Designing a nanobody against a helix-turn-helix protein

The target is a helix-turn-helix DNA binding domain protein from an unclassified member of the Caudoviricetes, and the sequence used here may be just one domain of it.

Target sequence: MNPRSDEEIAIVVKREEPAPGLSQAERLAVFGALNDKGRSARQIARVLCVDPRTITRWRRAARLTEES

The site is mostly helical. It combines a nonpolar surface, which includes target Ile9, Ala10, Val13, Leu28, Ala29, Phe31, Gly32 and Ala33, with the charged side chains of Asp6, Asp36, Lys37 and Glu66.

Starting nanobody: QLQLQESGPGLVKPSETLSLTCTVSGGSSISKFHRYGWIRQPPGKGLEWIGHINYYGYTKYNPSLENRVTISVDTSKNQFSLKLSSVTAADTAVYYCARGNIAGGSGSVGGFDYRGQGTLVTVSS

Co-folded model of the target and the binder:
């Protein structure tokens, strides 16, 4: 993995400024971290430059994989 | 190869603080792509999610334990920890440390994809 990609993810999570151009793997990592930070779907969507409904879908998918 | 190893006292007196450490090893380290957390299983009962922490130190706790639980992470030592204060006999359980995908679900055991062997902690006078 590219060490710069890891540093970019940490900066995005810390600053929470719009970050276009993330890979899908990076978007999912930022999504999970900002969820853990307690951010709303709208807040996360702004940072990832996606529609808030995308975040809602990702949260729903995560909930379904949690069921035991 | 990823290994999670629980360590800490197996016997804790009532009203005291249960304290456990999990060491991440085997060529893996605490990463930005995962969450790390704790699960317990009281004798004869199911698994209970305690909480989790990520690389950045953000936590989420089981609401039933929230007032007594602290989870911490030390990325430089590849360790994370559990402190559960004011324990009673009801806190006797096998405690597991665990890892899950950072993008996965939270708030349940199903959000973890790997866990340690577990360590029995008994609360007794």

The binder is a nanobody (VHH) that meets the target through its loops CDR1, CDR2 and CDR3. Residues are numbered sequentially along each chain, without an antibody numbering scheme. All structures and binding outcomes here are computed predictions, and none has been checked by experiment. Each mutant is made from and compared with the reference, the best design so far, which at first is the starting nanobody.

What does Ser106Gly in CDR3 do to the interaction?

Result: The edit is predicted to be harmless but brings no gain, so it is not kept. Ser106 makes a backbone hydrogen bond with target Glu66, whereas the glycine only grazes that residue. The bond appears to be dispensable in this setting.

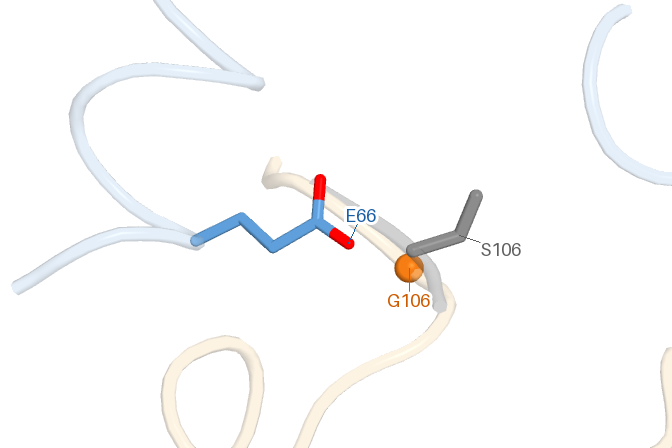
Ser106Gly beside target Glu66, with the old side chain in gray, the new one in orange and target residues in blue. Throughout, dashed lines are the polar contacts of just the one model drawn; a bond that most other predictions lack is treated as absent in the text.

How does the nanobody fare with Phe33Asn in CDR1?

Result: This mutant is expected to be a weaker binder, and the reference stands. Phe33 rests against target Ala29, while the asparagine mutant cannot be placed reliably on the target. A small polar amide is probably a poor substitute for a ring covering nonpolar surface.

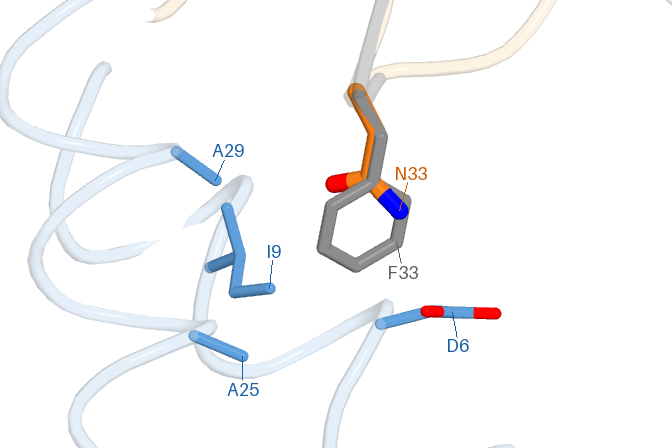
Phe33Asn overlaid on the reference pose, with target Asp6, Ile9, Ala25 and Ala29.

What follows from Asn54Tyr in CDR2?

Result: The modelled interaction gets weaker, so Asn54 stays. The asparagine hydrogen-bonds to target Asp36, and with tyrosine there is no dependable model of the complex. Tyrosine can also donate a hydrogen bond, but its hydroxyl lies at the far end of a bulky ring that may not fit here.

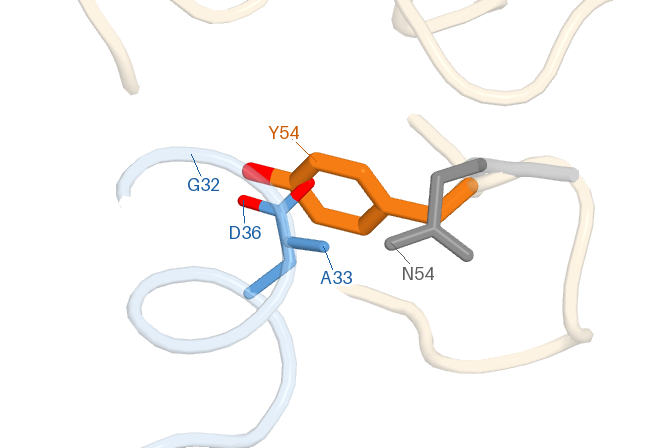
Asn54Tyr overlaid on the reference pose, with target Gly32, Ala33 and Asp36.

What is the effect of Tyr56Phe, also in CDR2?

Result: The edit is predicted to strengthen binding greatly, and this mutant becomes the reference. Tyr56 lies against target Ala10, Val13 and Ala33; phenylalanine keeps those contacts and adds Ile9. Elsewhere, binder His52 gains packing against target Asp36, binder Tyr55 against target Asp6, and binder Tyr58 against target Val13. Only a hydroxyl has been removed. Burying that group without a partner is costly, so its loss plausibly lets the ring settle into the nonpolar patch and draw the loop along.

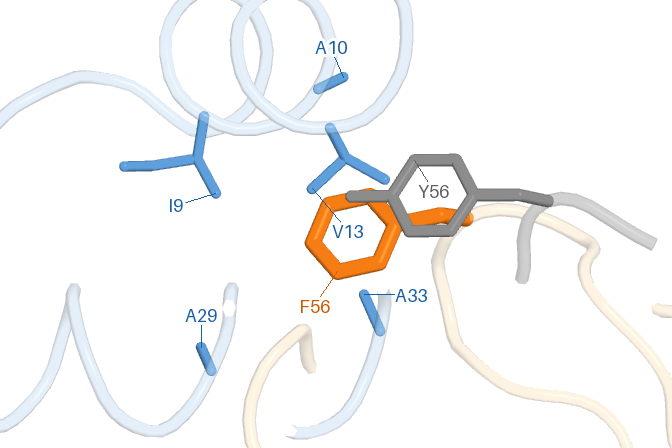
Tyr56Phe among target Ile9, Ala10, Val13, Ala29 and Ala33.

How does Tyr58Arg, further along CDR2, affect the design?

Result: A much weaker binder is expected, and the edit is dropped. Tyr58 lies across target Val13, Asp36 and Lys37, but the mutant has no trustworthy placement. Although arginine could in principle pair with Asp36, it gives up the aromatic ring and may be repelled by Lys37.

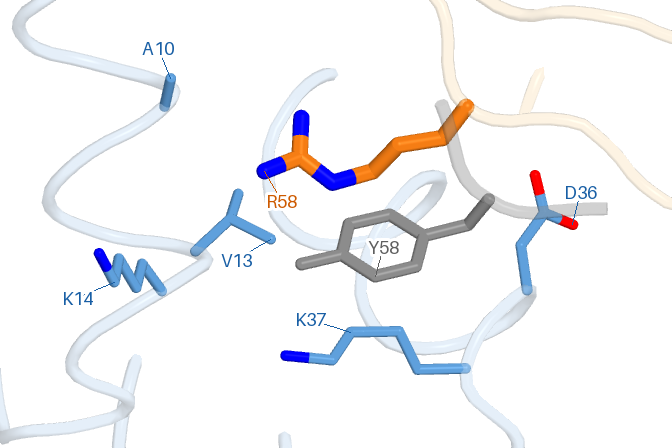
Tyr58Arg near target Val13, Lys14, Asp36 and Lys37.

What happens with Phe56Val in CDR2?

Result: The modelled interaction gets far weaker, so Phe56 remains. Valine still touches target Ala10 and Val13 and picks up Lys14, but it loses Ile9 and Ala33. Binder Tyr55 also comes away from target Asp6, and binder Tyr58 from target Val13 and Asp36. Being nonpolar is apparently not enough: the position seems to need the reach of a ring to span the patch.

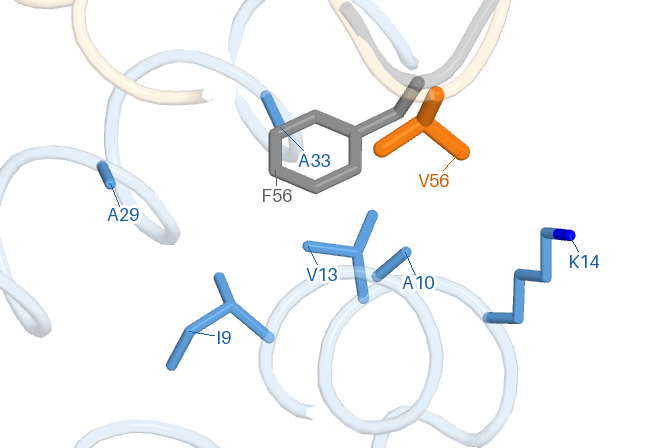
Phe56Val with target Ile9, Ala10, Val13, Lys14 and Ala33.

What comes of pairing Arg35Tyr in CDR1 with Ala103Glu in CDR3?

Result: The pair is predicted to be very harmful, and neither edit is kept. In the reference, Arg35 forms a salt bridge with target Asp36, and Ala103 nestles against target Leu28 and Phe31. How the mutant would sit is uncertain. Losing the salt bridge and putting a charge on nonpolar surface could each be costly, and their effects cannot be separated here.

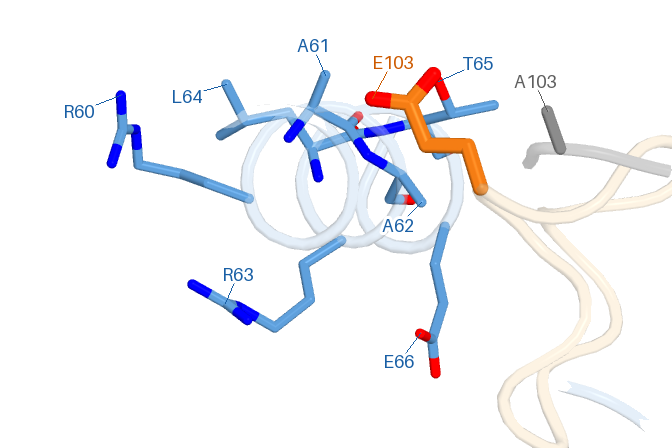
Ala103Glu overlaid on the reference pose, with target residues Arg60 through Glu66.

Does Gly105Thr in CDR3 change the prediction?

Result: Predicted binding stays about the same, and the reference is unchanged. Gly105 shares a backbone-to-backbone hydrogen bond with target Ala62. Threonine instead packs against Ala62 and Arg63 and hydrogen-bonds to Glu66, partly through backbone. A richer set of contacts need not mean a better design.

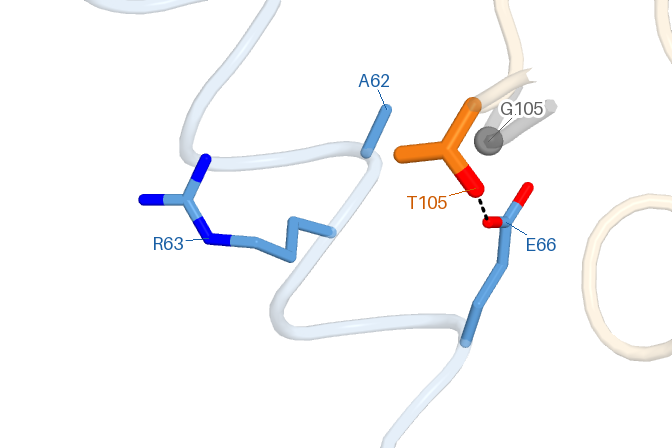
Gly105Thr beside target Ala62, Arg63 and Glu66.

What does Ile102Val do in CDR3?

Result: It is predicted to weaken binding, so Ile102 is retained. Isoleucine covers target Ala29, Gly32 and Ala33, while valine, one carbon smaller, no longer reaches Ala33. These target residues have little or no side chain, so the binder probably has to supply the bulk that fills the gap.

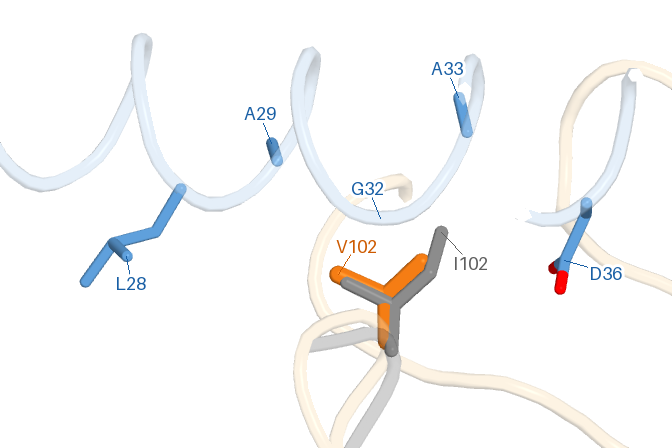
Ile102Val facing target Ala29, Gly32 and Ala33.

How does Lys32Leu in CDR1 fare together with Ile102Val?

Result: The double mutant is expected to be a weaker binder and is set aside. In the current reference, Lys32 forms a salt bridge with target Asp6 and touches Ile9; leucine touches both but has no charge to pair. Val102 again misses target Ala33. Binder Phe33 also loses target Ala25, and binder His52 loses its hydrogen bond and packing with target Asp36. Since Ile102Val is predicted to be harmful alone, the part played by Lys32Leu is unclear, except that it offers no rescue.

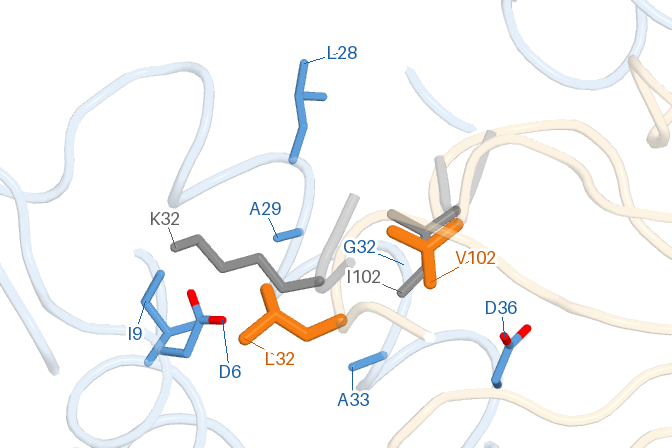
Lys32Leu and Ile102Val with target Asp6, Ile9, Ala29, Gly32, Ala33 and Asp36.

What if Tyr58Asp in CDR2 is combined with Gly110Tyr in CDR3?

Result: The modelled interaction gets much weaker, and both edits are discarded. Tyr58 packs against target Val13, Asp36 and Lys37, whereas Gly110 only brushes target Thr65 and Glu66. The mutant yields no convincing complex. Aspartate removes the ring and would put a negative charge near target Asp36, a plausible cause, though the added bulk at binder position 110 may contribute.

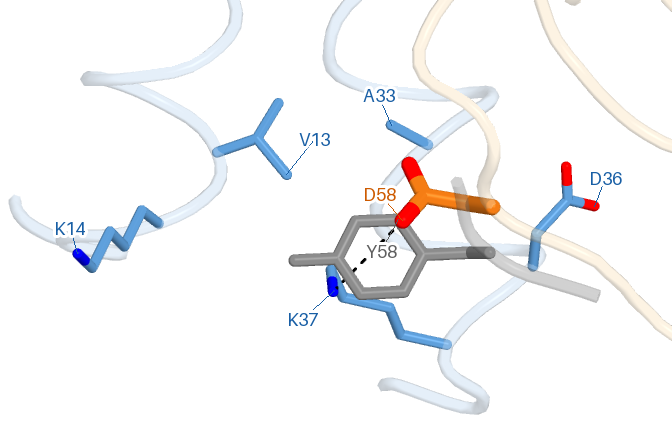
Tyr58Asp near target Val13, Asp36 and Lys37.

What is the outcome of Ile102Leu with Gly111Arg, both in CDR3?

Result: Together they are predicted to weaken binding, and the reference holds. Leu102 keeps target Gly32 but trades Ala29 and Ala33 for Phe31 and a backbone hydrogen bond with Asn35. Gly111 scarcely meets target Glu66, while Arg111 packs against target Asp36, forms a salt bridge with it and hydrogen-bonds to its backbone. The nanobody sits differently on the target, so these attractive contacts belong to another, apparently less favorable, arrangement. Neither edit can be blamed alone.

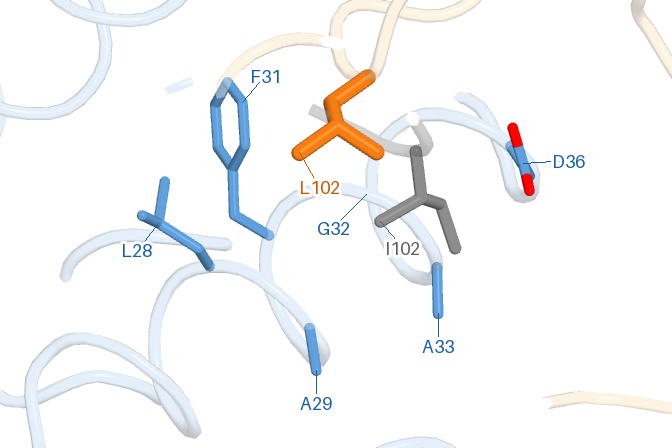
Ile102Leu with target Ala29, Phe31, Gly32 and Ala33.

How does the design respond to Phe56Arg in CDR2?

Result: This edit is predicted to be very harmful and is not adopted. Phe56 sits on target Ile9, Ala10, Val13 and Ala33, and with arginine no reliable binding position emerges. Those nonpolar side chains offer a charge no partner. Taken with tyrosine and valine, this suggests that the position favors a residue both large and nonpolar.

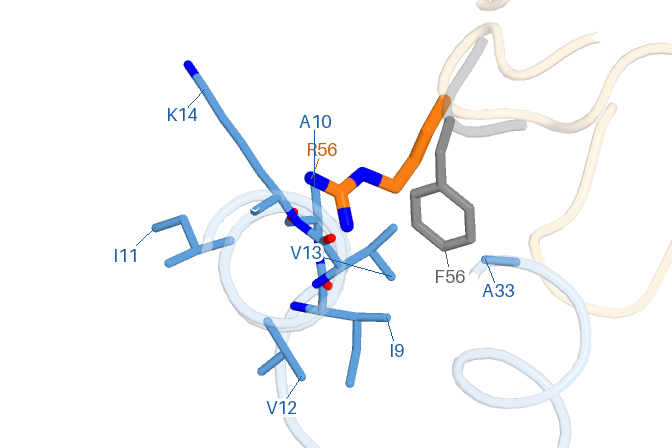
Phe56Arg overlaid on the reference pose, with target Ile9, Ala10, Val13, Lys14 and Ala33.

What does Asn54Glu in CDR2 bring about?

Result: The mutant is expected to be a far weaker binder, so Asn54 stays again. Its hydrogen bond partner is target Asp36, which glutamate would probably repel, although the mutant's placement is too uncertain to show this. Both substitutions at this position point to a need for a compact, neutral hydrogen bond donor.

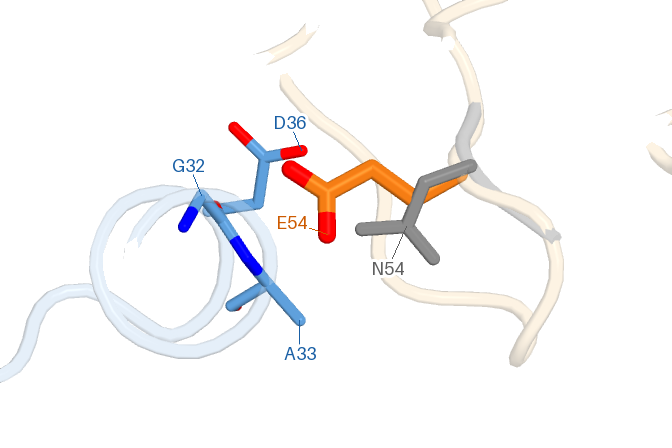
Asn54Glu overlaid on the reference pose, with target Gly32, Ala33 and Asp36.

How does Ser108Asn in CDR3 compare with the reference?

Result: The modelled interaction is essentially unchanged, and the edit is not carried forward. Serine rests against target Glu66; asparagine does likewise and adds a hydrogen bond to it. That bond may do little more than replace one with water.

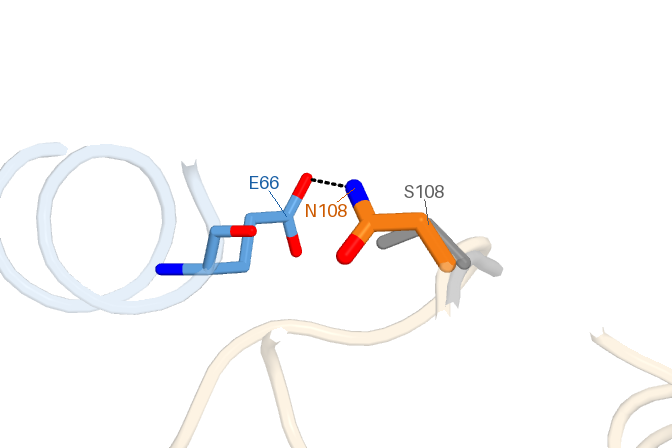
Ser108Asn beside target Glu66.

What is the effect of Ser31Asn in CDR1?

Result: The edit is predicted to be helpful, and this mutant, which also carries Phe56, becomes the reference. Ser31 has no consistent contact with the target, and asparagine only skims target Asp6. So faint a contact does not explain the gain.

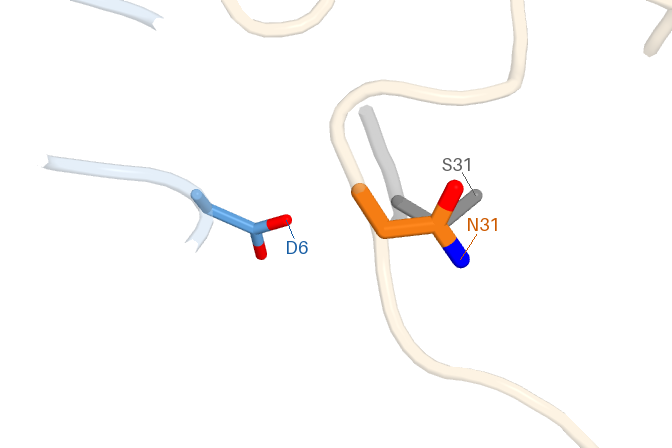
Ser31Asn beside target Asp6.

What happens when Lys32Arg in CDR1 is joined by Ser106Gly in CDR3?

Result: A stronger binder is expected, and both edits enter the reference. Arg32 preserves the lysine's salt bridge with target Asp6 and its packing against Asp6 and Ile9. It adds a hydrogen bond to the backbone of target Arg4, contact with Ser5 and a backbone hydrogen bond with Asp6. In CDR3, where Ser106 by now only grazes target Glu66, Gly106 makes a backbone hydrogen bond to it, as does binder Gly105. Ser106Gly alone made no difference earlier, which hints that arginine's broad, donor-rich tip matters more. That was on another background, however, so the gain belongs to the pair.

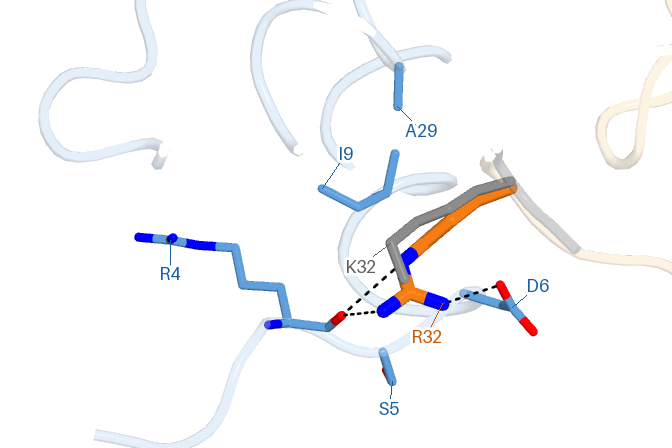
Lys32Arg with target Arg4, Ser5, Asp6 and Ile9.

How does Ile102Val fare alongside Gly104Phe in CDR3?

Result: The combination is predicted to weaken binding and is not kept. Val102 once more loses target Ala33. Gly104 makes only glancing contact with target Ala62 and Glu66, whereas phenylalanine packs against Leu28, Ala61, Ala62 and Thr65. Meanwhile, binder Arg35 loses its packing against target Asp36, and binder Gly105 and Ser108 lose their hydrogen bonds to target Glu66. The new ring evidently does not offset these losses, though its own effect is not isolated.

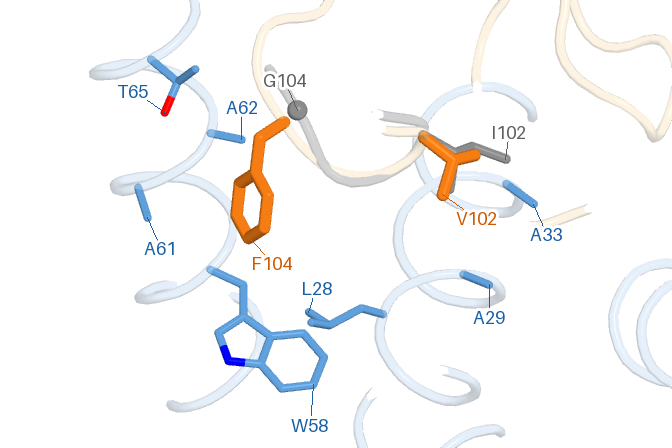
Ile102Val and Gly104Phe with target Leu28, Ala29, Ala33, Ala61, Ala62 and Thr65.

The best design overall carries Ser31Asn, Lys32Arg, Tyr56Phe and Ser106Gly. It is expected to be a far stronger binder than the starting nanobody, and its interface is predicted with confidence.

Final sequence: QLQLQESGPGLVKPSETLSLTCTVSGGSSINRFHRYGWIRQPPGKGLEWIGHINYFGYTKYNPSLENRVTISVDTSKNQFSLKLSSVTAADTAVYYCARGNIAGGGGSVGGFDYRGQGTLVTVSS

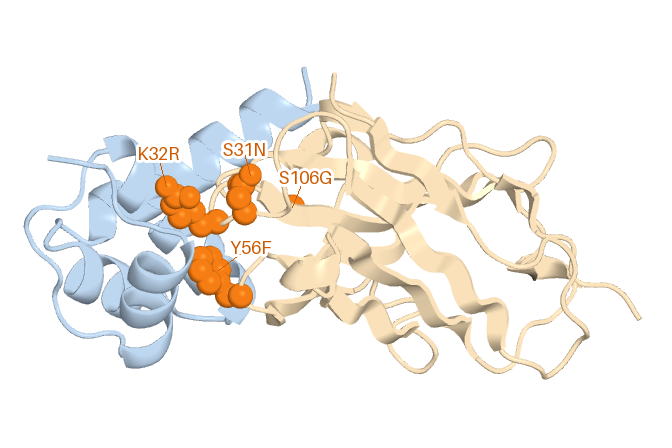
The whole final complex, with the target in pale blue, the binder in pale orange and the side chains that differ from the start as orange spheres.

Against this target, the predictions favor well-fitted nonpolar side chains on the helical surface. Binder position 56 does best with phenylalanine over target Ile9, Ala10, Val13 and Ala33, far ahead of tyrosine, valine or arginine. Position 102 favors isoleucine, which reaches across target Ala29, Gly32 and Ala33. The rings of binder Phe33, on target Ala25 and Ala29, and binder Tyr58, on target Asp36 and Lys37, also appear worth keeping.

Around that core, the predictions favor hydrogen bond donors and positive charges facing the target's aspartates. Target Asp36 is met by the compact binder Asn54 along with Arg35 and His52, although the latter two were never edited alone. Target Asp6 and the backbone before it are met by binder Arg32, and the neighboring Asn31 is predicted to help for reasons that remain unclear. Binder positions 105, 106 and 108, near target Glu66, each tolerate the small substitution tried there.

The changes to avoid, by these predictions, are shrinking the nonpolar side chains or making them polar or charged, putting a bulky ring at position 54, and bringing an acidic residue up to target Asp36. New contacts from CDR3 are not expected to pay when they come at the cost of the existing fit.